Engineer: The target is the Pvc16 N-terminal domain-containing protein from Pseudomonadota: MAGLAAIHQAGESVVQLLRARRDLMAEQDVLGPVPAGLDISQVGTARLTSAQPPNAGLTICCYSVTRSEQPVARLPAREKADRVSIAVELGYLVVPWASSAAEEHGVLAWAMLELSRYSLLDRSLLAGDAWERDETLQIVPESLATDDLFRIWSALQLRYRLSATFRARVIRLSYGRPETGPPVVATRFGFADADPLTEGTP

The starting nanobody, numbered sequentially, is: DVQLQASGGGSVQAGGSLRLSCVASQNISPFDINGWYRQVPGSQRERVALIFDDRIKYAGSVEGRFTISRDNAKNSIYLQMNNLKPEDSAVYYCRAGSFSSYWGQGTQVTVSS

Here is the predicted structure of the unmutated complex.
Amino acid sequence: MAGLAAIHQAGESVVQLLRARRDLMAEQDVLGPVPAGLDISQVGTARLTSAQPPNAGLTICCYSVTRSEQPVARLPAREKADRVSIAVELGYLVVPWASSAAEEHGVLAWAMLELSRYSLLDRSLLAGDAWERDETLQIVPESLATDDLFRIWSALQLRYRLSATFRARVIRLSYGRPETGPPVVATRFGFADADPLTEGTP
Amino acid sequence: DVQLQASGGGSVQAGGSLRLSCVASQNISPFDINGWYRQVPGSQRERVALIFDDRIKYAGSVEGRFTISRDNAKNSIYLQMNNLKPEDSAVYYCRAGSFSSYWGQGTQVTVSS
């Protein structure tokens, strides 16, 4: 079960994955049309366009958090009675920034391909300490109709920019259930076991 | 840690062939950027051949003469070097990885005229 920071850390996990891939692919001279020094970051909806990277960049922005059907069997049975939990899915905008169309298109294509290639983030790829050892995050590219993409930008009250979307599935948020008695000891949030699994290292 | 062991170097006359092997201590099937590099003393290490997914790239000086391949079942990366020239003499290094670079120790190739 993921801690309260997990929603933000999901986006940070994607940023860190793309940064690591950018760095390795640049070192190996296989980054193609993607500019060296691509600025990759997560921003909130309030700062999506006002936090424009100074050079070529890629920003991701969580624009939705929705409930998902909660699988009851995701925790060991002994822990279910002590937890309040919800399962959520995250919707993200992916926005390229560049001075030329060729760079802008290349940056977006690169990001979409990398997220399609690394569509399952295990503990070795998940950023931060909000995650349990066996947790994973699935990255699902979306094929939104153009009108639906425009509605996202319109709902944010921003001028449309070239962008793509993906979903991150499934984050189980939990913390301890309040007890029905006299005021007592603090309630623990879920497991904070940080034993990392290393993806890409056999 | 991933350990890579490069072997198959040696001395050969110009026009000859050698096959380099690089064996990993762990499963390499997750690694999508793998290659062979070479270095002569006093120069920077240069890329000779690269496998990136299903794409293969060669240095211009070796294209048509060298063939890179990979065998996931054997955790191995190979470089078949044909029609060798004296300028191919170098220490050859293998590399594997998807996020980090893991390097082999190197194997000497010497091509005499």

Analyst: All structures and changes in binding here are predicted, not measured.

Engineer: Does mutating the binder's Ser101 to Arg reduce its affinity?

Analyst: Yes, predicted affinity falls sharply. Ser101, in CDR3, only grazes the target's Leu24 and Glu27. With Arg the binder has no reliable placement, so contacts cannot explain the drop.

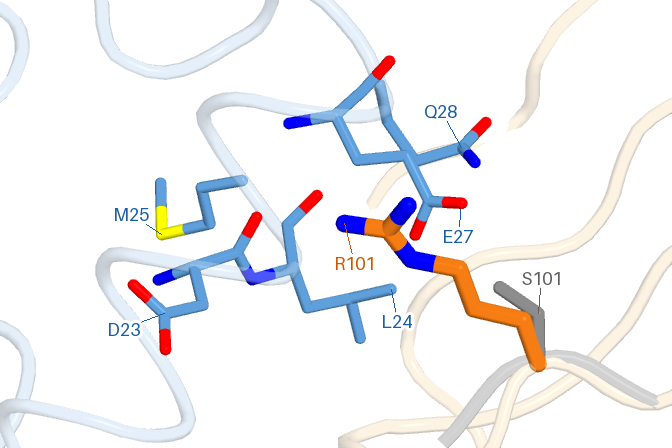
Ser101 to Arg, overlaid on the earlier pose near target Leu24 and Glu27, with the old side chain gray, the new orange and the target blue. The close-ups each come from a single predicted structure, whose polar contacts are dashed; some don't hold up in repeat predictions, and the text doesn't count them.

Engineer: Are Pro30 to Met, Phe31 to Leu and Phe52 to Leu bad news for binding?

Analyst: Very bad news, as modelled, with no dependable pose. The first two positions, in CDR1, had no stable contact, while Phe52 in CDR2 lay against the target's Met25 and Val30. Losing that ring may matter, but it isn't tested alone.

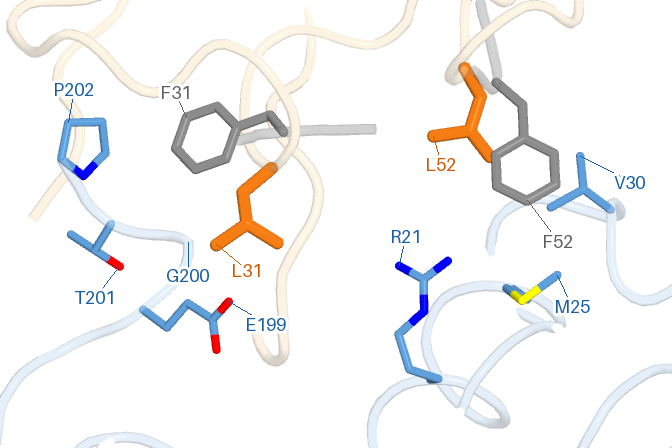
Phe52 to Leu and Phe31 to Leu, overlaid on the earlier pose near target Arg21, Met25 and Val30.

Engineer: Is the binder worse after Asp32 to His?

Analyst: Yes, it is predicted to bind far worse, without settling anywhere convincingly. Asp32 in CDR1 forms salt bridges with the target's Arg21 and Arg117, and His lacks the negative charge they require.

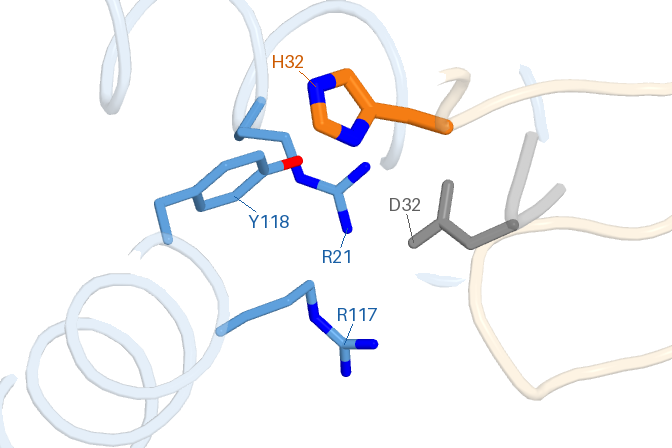
Asp32 to His beside target Arg21, Arg117 and Tyr118.

Engineer: What do Leu50 to Ile, Ser98 to Thr and Phe99 to Tyr do to the complex?

Analyst: They weaken it in the prediction. Ile50 leans more on the target's Gln28, and Thr98 keeps a backbone hydrogen bond to Arg21 while reaching Tyr118. But Tyr99 loses Phe's contact with Arg21 and Tyr118, retaining Leu17 and Leu125. Its hydroxyl may suit that greasy patch poorly.

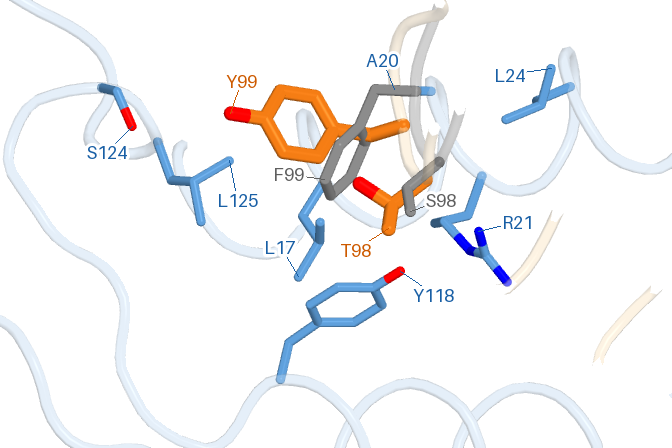
Phe99 to Tyr and Ser98 to Thr near target Leu17, Arg21, Tyr118 and Leu125.

Engineer: How does Arg95 to Phe affect recognition of the target?

Analyst: Predicted recognition improves, making this the current lead. Arg95 in CDR3 rested against the target's Gln28; Phe also reaches Leu24, probably a better partner for a ring than for a charge. Meanwhile, the binder's Arg47 moves its hydrogen bond from the backbone of target Gln28 to that of Glu27, and Phe99 slips off target Arg21 and Tyr118.

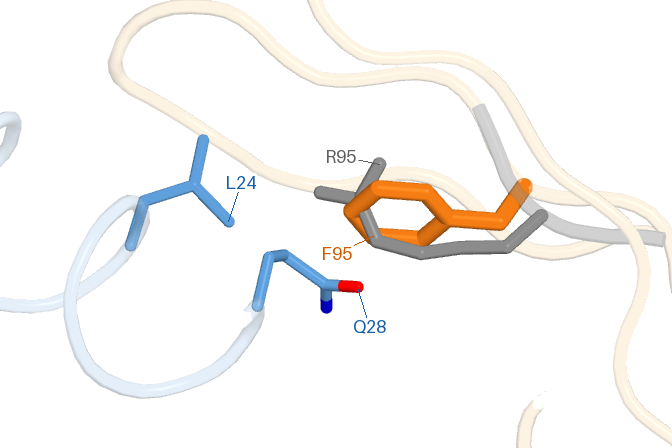
Arg95 to Phe beside target Leu24 and Gln28.

Engineer: Does Asp32 to Ile reduce the current lead's affinity?

Analyst: Yes, greatly, by prediction, and no credible pose emerges. Like His, Ile cannot form salt bridges with the target's Arg21 and Arg117, which suggests the charge matters.

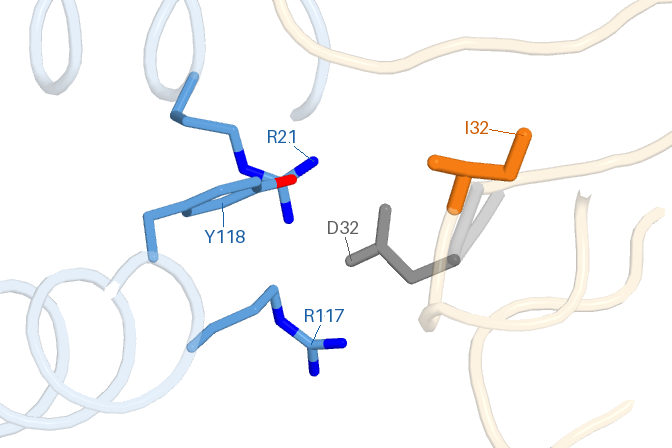
Asp32 to Ile, overlaid on the earlier pose near target Arg21 and Arg117.

Engineer: Are Phe99 to Leu and Ser101 to Arg bad news?

Analyst: No, good news for predicted binding, and both enter the current lead. Leu99 keeps the target's Leu17 and Leu125, gives up Ala20 and recovers Arg21 and Tyr118. Arg101 lies along Leu24 and forms a salt bridge with Glu27. That same mutation fared badly in the starting design, so its value seems to depend on Phe95, Leu99 or both.

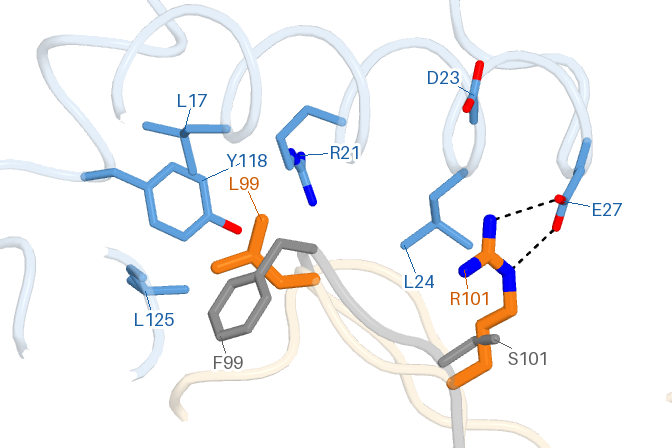
Phe99 to Leu and Ser101 to Arg near target Leu17, Leu24, Glu27 and Leu125.

Engineer: Is the binder worse after Lys57 to Asn, Ser98 to Phe and Leu99 to Arg?

Analyst: Yes, modelled binding is worse, and the pose moves. Asn57 loses Lys's salt bridge and hydrogen bond with the target's Asp29. Phe98 adds packing against Arg21 and Tyr118, but Arg99 lets go of Tyr118 and Leu125. A positive charge probably suits that patch badly.

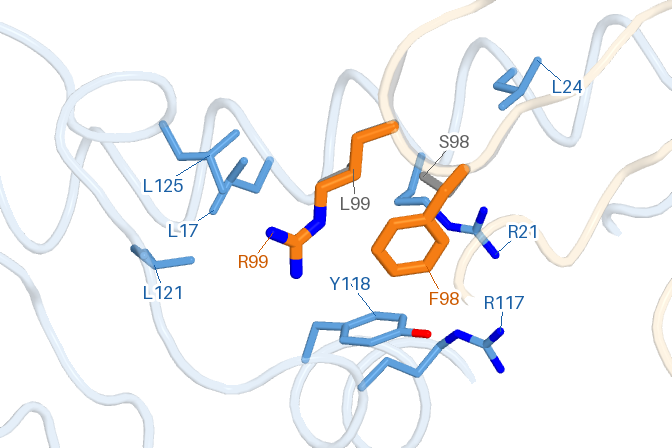
Leu99 to Arg and Ser98 to Phe near target Leu17, Arg21 and Tyr118, with the old binder overlaid on the new pose.

Engineer: What do Gly97 to Asn and Arg101 to Met do to the complex?

Analyst: They weaken it greatly, as computed. Asn97, like Gly, only brushes the target. Met101 loses the target's Leu24 and the Glu27 salt bridge, and the binder's Tyr37 loses its hydrogen bond to target Gln28. Either mutation could be responsible.

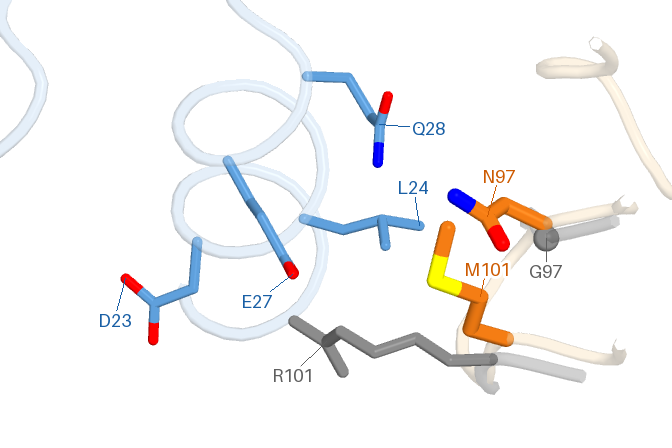
Arg101 to Met and Gly97 to Asn near target Leu24, Glu27 and Gln28.

Engineer: How do Leu50 to Phe, Phe52 to Lys and Arg101 to Ile affect recognition?

Analyst: Predicted recognition suffers badly, and the binder sits differently. Phe50 meets the target's Glu27 instead of Gln28, Lys52 abandons Met25 and Val30, and Ile101 leaves Leu24 and Glu27. Losing both hydrophobic contact and a charge pair plausibly dislodges it.

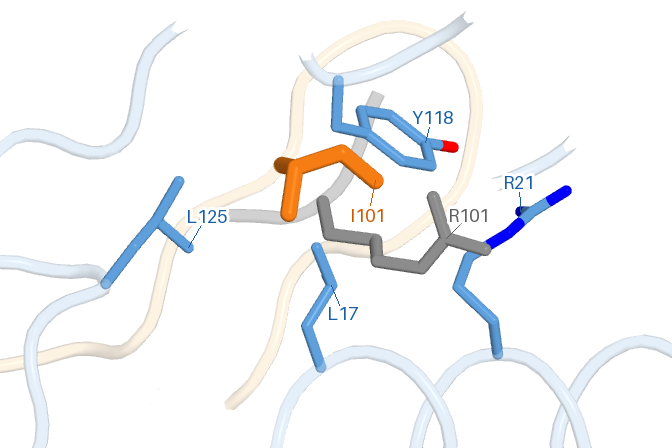
Arg101 to Ile near target Arg21, Tyr118 and Leu125, with the old binder overlaid on the new pose.

Engineer: Do Phe52 to Gly and Leu99 to Val reduce affinity?

Analyst: Yes, expected affinity drops. Gly52 has no side chain to cover the target's Met25 and Val30, and the shorter Val99 keeps Tyr118 and Leu125 but misses Leu17 and Arg21. Both remove hydrophobic surface.

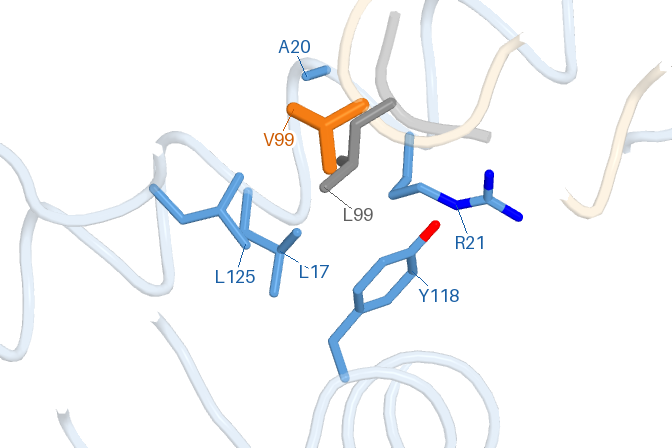
Leu99 to Val among target Leu17, Arg21, Tyr118 and Leu125.

Engineer: Is Asp53 to Tyr bad news?

Analyst: Yes, for predicted binding it is. Asp53 in CDR2 had a salt bridge with the target's Arg117. Tyr rests against that arginine and hydrogen-bonds to Glu114, but the pose moves, perhaps to accommodate the ring.

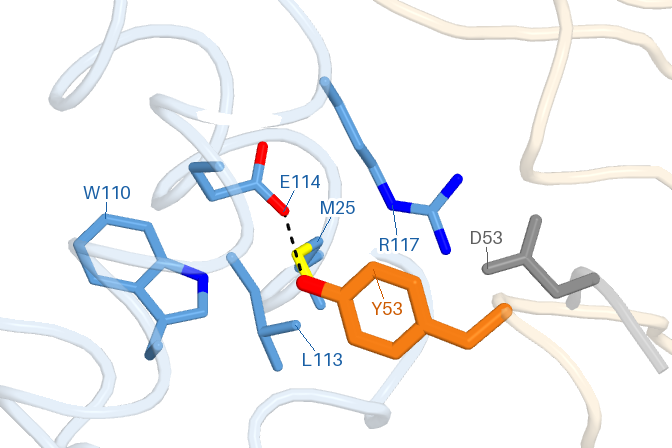
Asp53 to Tyr beside target Glu114 and Arg117.

Engineer: Is the binder worse after Leu50 to Arg, Phe95 to Asn and Ser98 to Arg?

Analyst: Yes, it is predicted to bind worse. Arg50 trades packing against the target's Gln28 for a hydrogen bond to its backbone, Asn95 loses Phe's light contact, and Arg98 loses the bond to Arg21. The binder shifts, gaining some packing elsewhere, but its Lys57 no longer bonds to the target's backbone and its Arg101 leaves target Leu24.

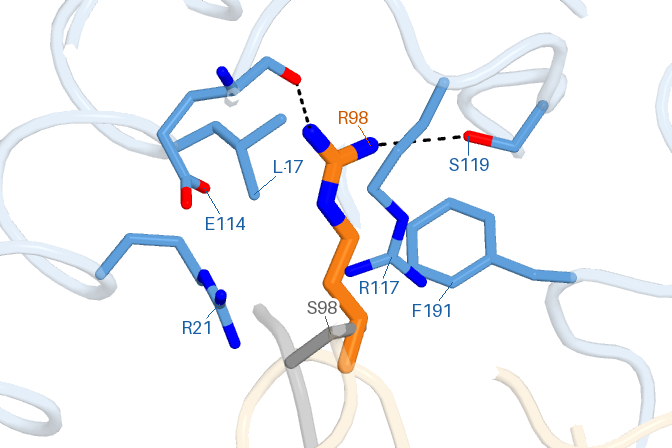
Ser98 to Arg near target Arg21 and Arg117, with the old binder overlaid on the new pose.

Engineer: What do Asp53 to Thr, Gly97 to Ala and Ser100 to Lys do to the complex?

Analyst: They strengthen the modelled complex, and all join the current lead. Ala97's methyl settles against the target's Leu24, which Gly only skimmed. Position 100 has no lasting contact before or after, and Thr53 gives up the salt bridge to target Arg117, so that bridge appears dispensable. Ala97 is a plausible source of the gain, though it isn't isolated.

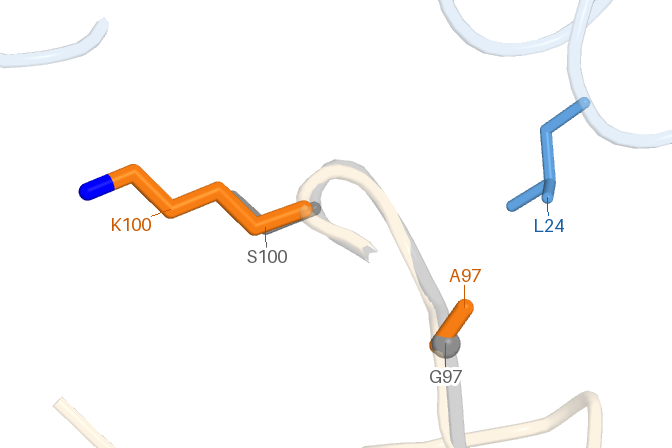
Gly97 to Ala and Ser100 to Lys, with target Leu24.

Engineer: How do Pro30 to Ser and Arg101 to Phe affect recognition?

Analyst: It suffers severely in the prediction, leaving no trustworthy pose. Pro30's backbone had come to hydrogen-bond with the target's Arg117, and Arg101 held Leu24 and Glu27. Phe cannot pair with that glutamate, which may contribute.

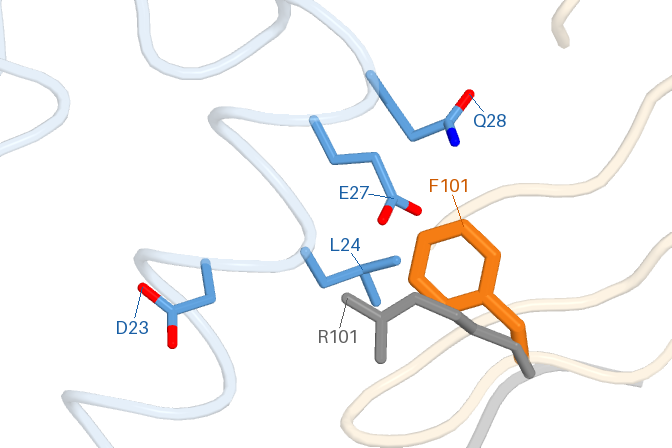
Arg101 to Phe, overlaid on the earlier pose near target Leu24 and Glu27.

Engineer: Do Asp32 to Glu and Phe95 to Leu reduce affinity?

Analyst: Yes, predicted affinity falls steeply. Glu32 keeps the salt bridges with the target's Arg21 and Arg117, but the pose moves and Leu95 scarcely reaches Gln28, where Phe rested. The longer acid, the lost ring or both may be responsible.

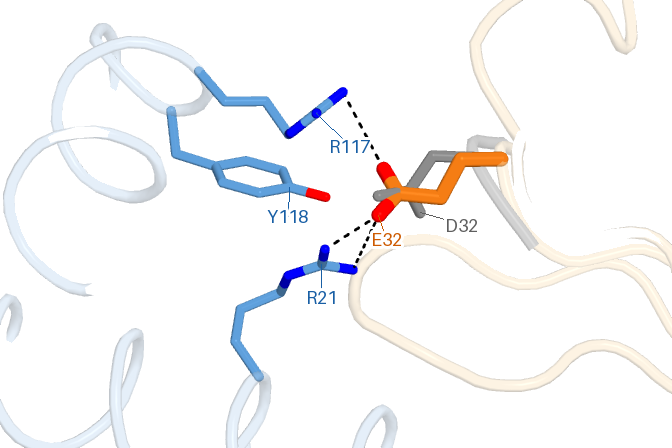
Asp32 to Glu beside target Arg21 and Arg117.

Engineer: Are Pro30 to Ile, Asn34 to Val and Ser98 to Ala bad news?

Analyst: Neither good nor bad: predicted binding is about the same, so the current lead stays. Ile30 loses the bond to the target's Arg117, and position 34 stays out of steady contact. Ala98 keeps Ser's hydrogen bonds to target Arg21 and Tyr118, since they use the binder's backbone.

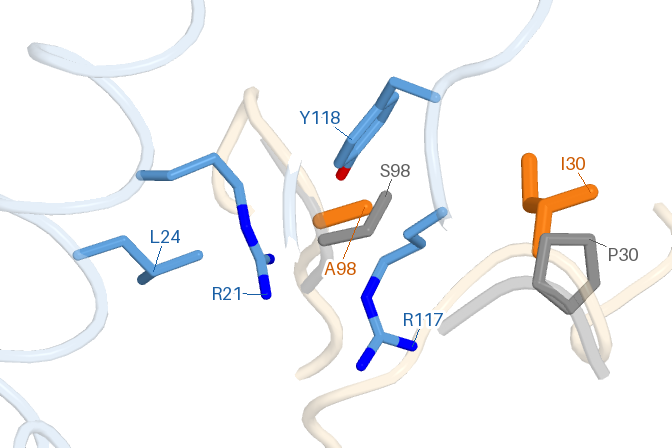
Ser98 to Ala and Pro30 to Ile near target Arg21, Arg117 and Tyr118.

Engineer: Is the binder worse after Ile28 to Leu?

Analyst: Yes, computed binding is worse. Neither side chain at this CDR1 position steadily contacts the target, so the contacts offer no explanation.

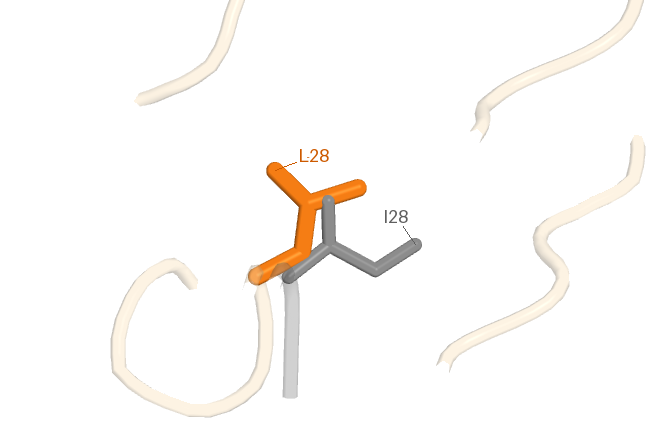
Ile28 to Leu, with no target residue close enough to draw.

Engineer: Which design is best overall?

Analyst: The one carrying Asp53 to Thr, Arg95 to Phe, Gly97 to Ala, Phe99 to Leu, Ser100 to Lys and Ser101 to Arg. It has a confidently modelled interface and is predicted to bind far better than the start: DVQLQASGGGSVQAGGSLRLSCVASQNISPFDINGWYRQVPGSQRERVALIFTDRIKYAGSVEGRFTISRDNAKNSIYLQMNNLKPEDSAVYYCFAASLKRYWGQGTQVTVSS

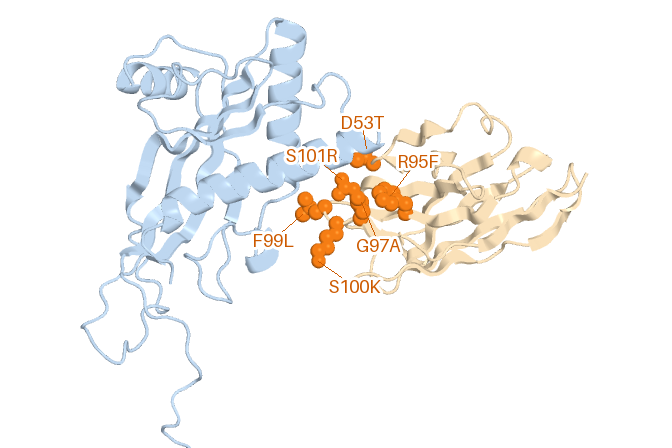
The final complex, target pale blue and binder pale orange, with side chains that differ from the start as orange spheres.

Engineer: What does this target want from a binder?

Analyst: The predictions favor Asp32 against the target's Arg21 and Arg117, and hydrophobic side chains along its helices: Phe52 at Met25 and Val30, Phe95 at Gln28, a small Ala97 at Leu24, and Leu99 among Leu17, Tyr118 and Leu125. Around these, the binder's Tyr37 and Arg47 hydrogen-bond to target Gln28, Lys57 pairs with Asp29, and Arg101 pairs with Glu27, though only in the remodelled CDR3.

They argue against removing the binder's charge at 32, putting Tyr at 53 or changing Ile28 to Leu. With less certainty, because the mutations came in groups, they disfavor losing the rings at 52 and 95, polar or shorter residues at 99, anything larger than Ser at 98, and replacing Arg101 once its salt bridge is established.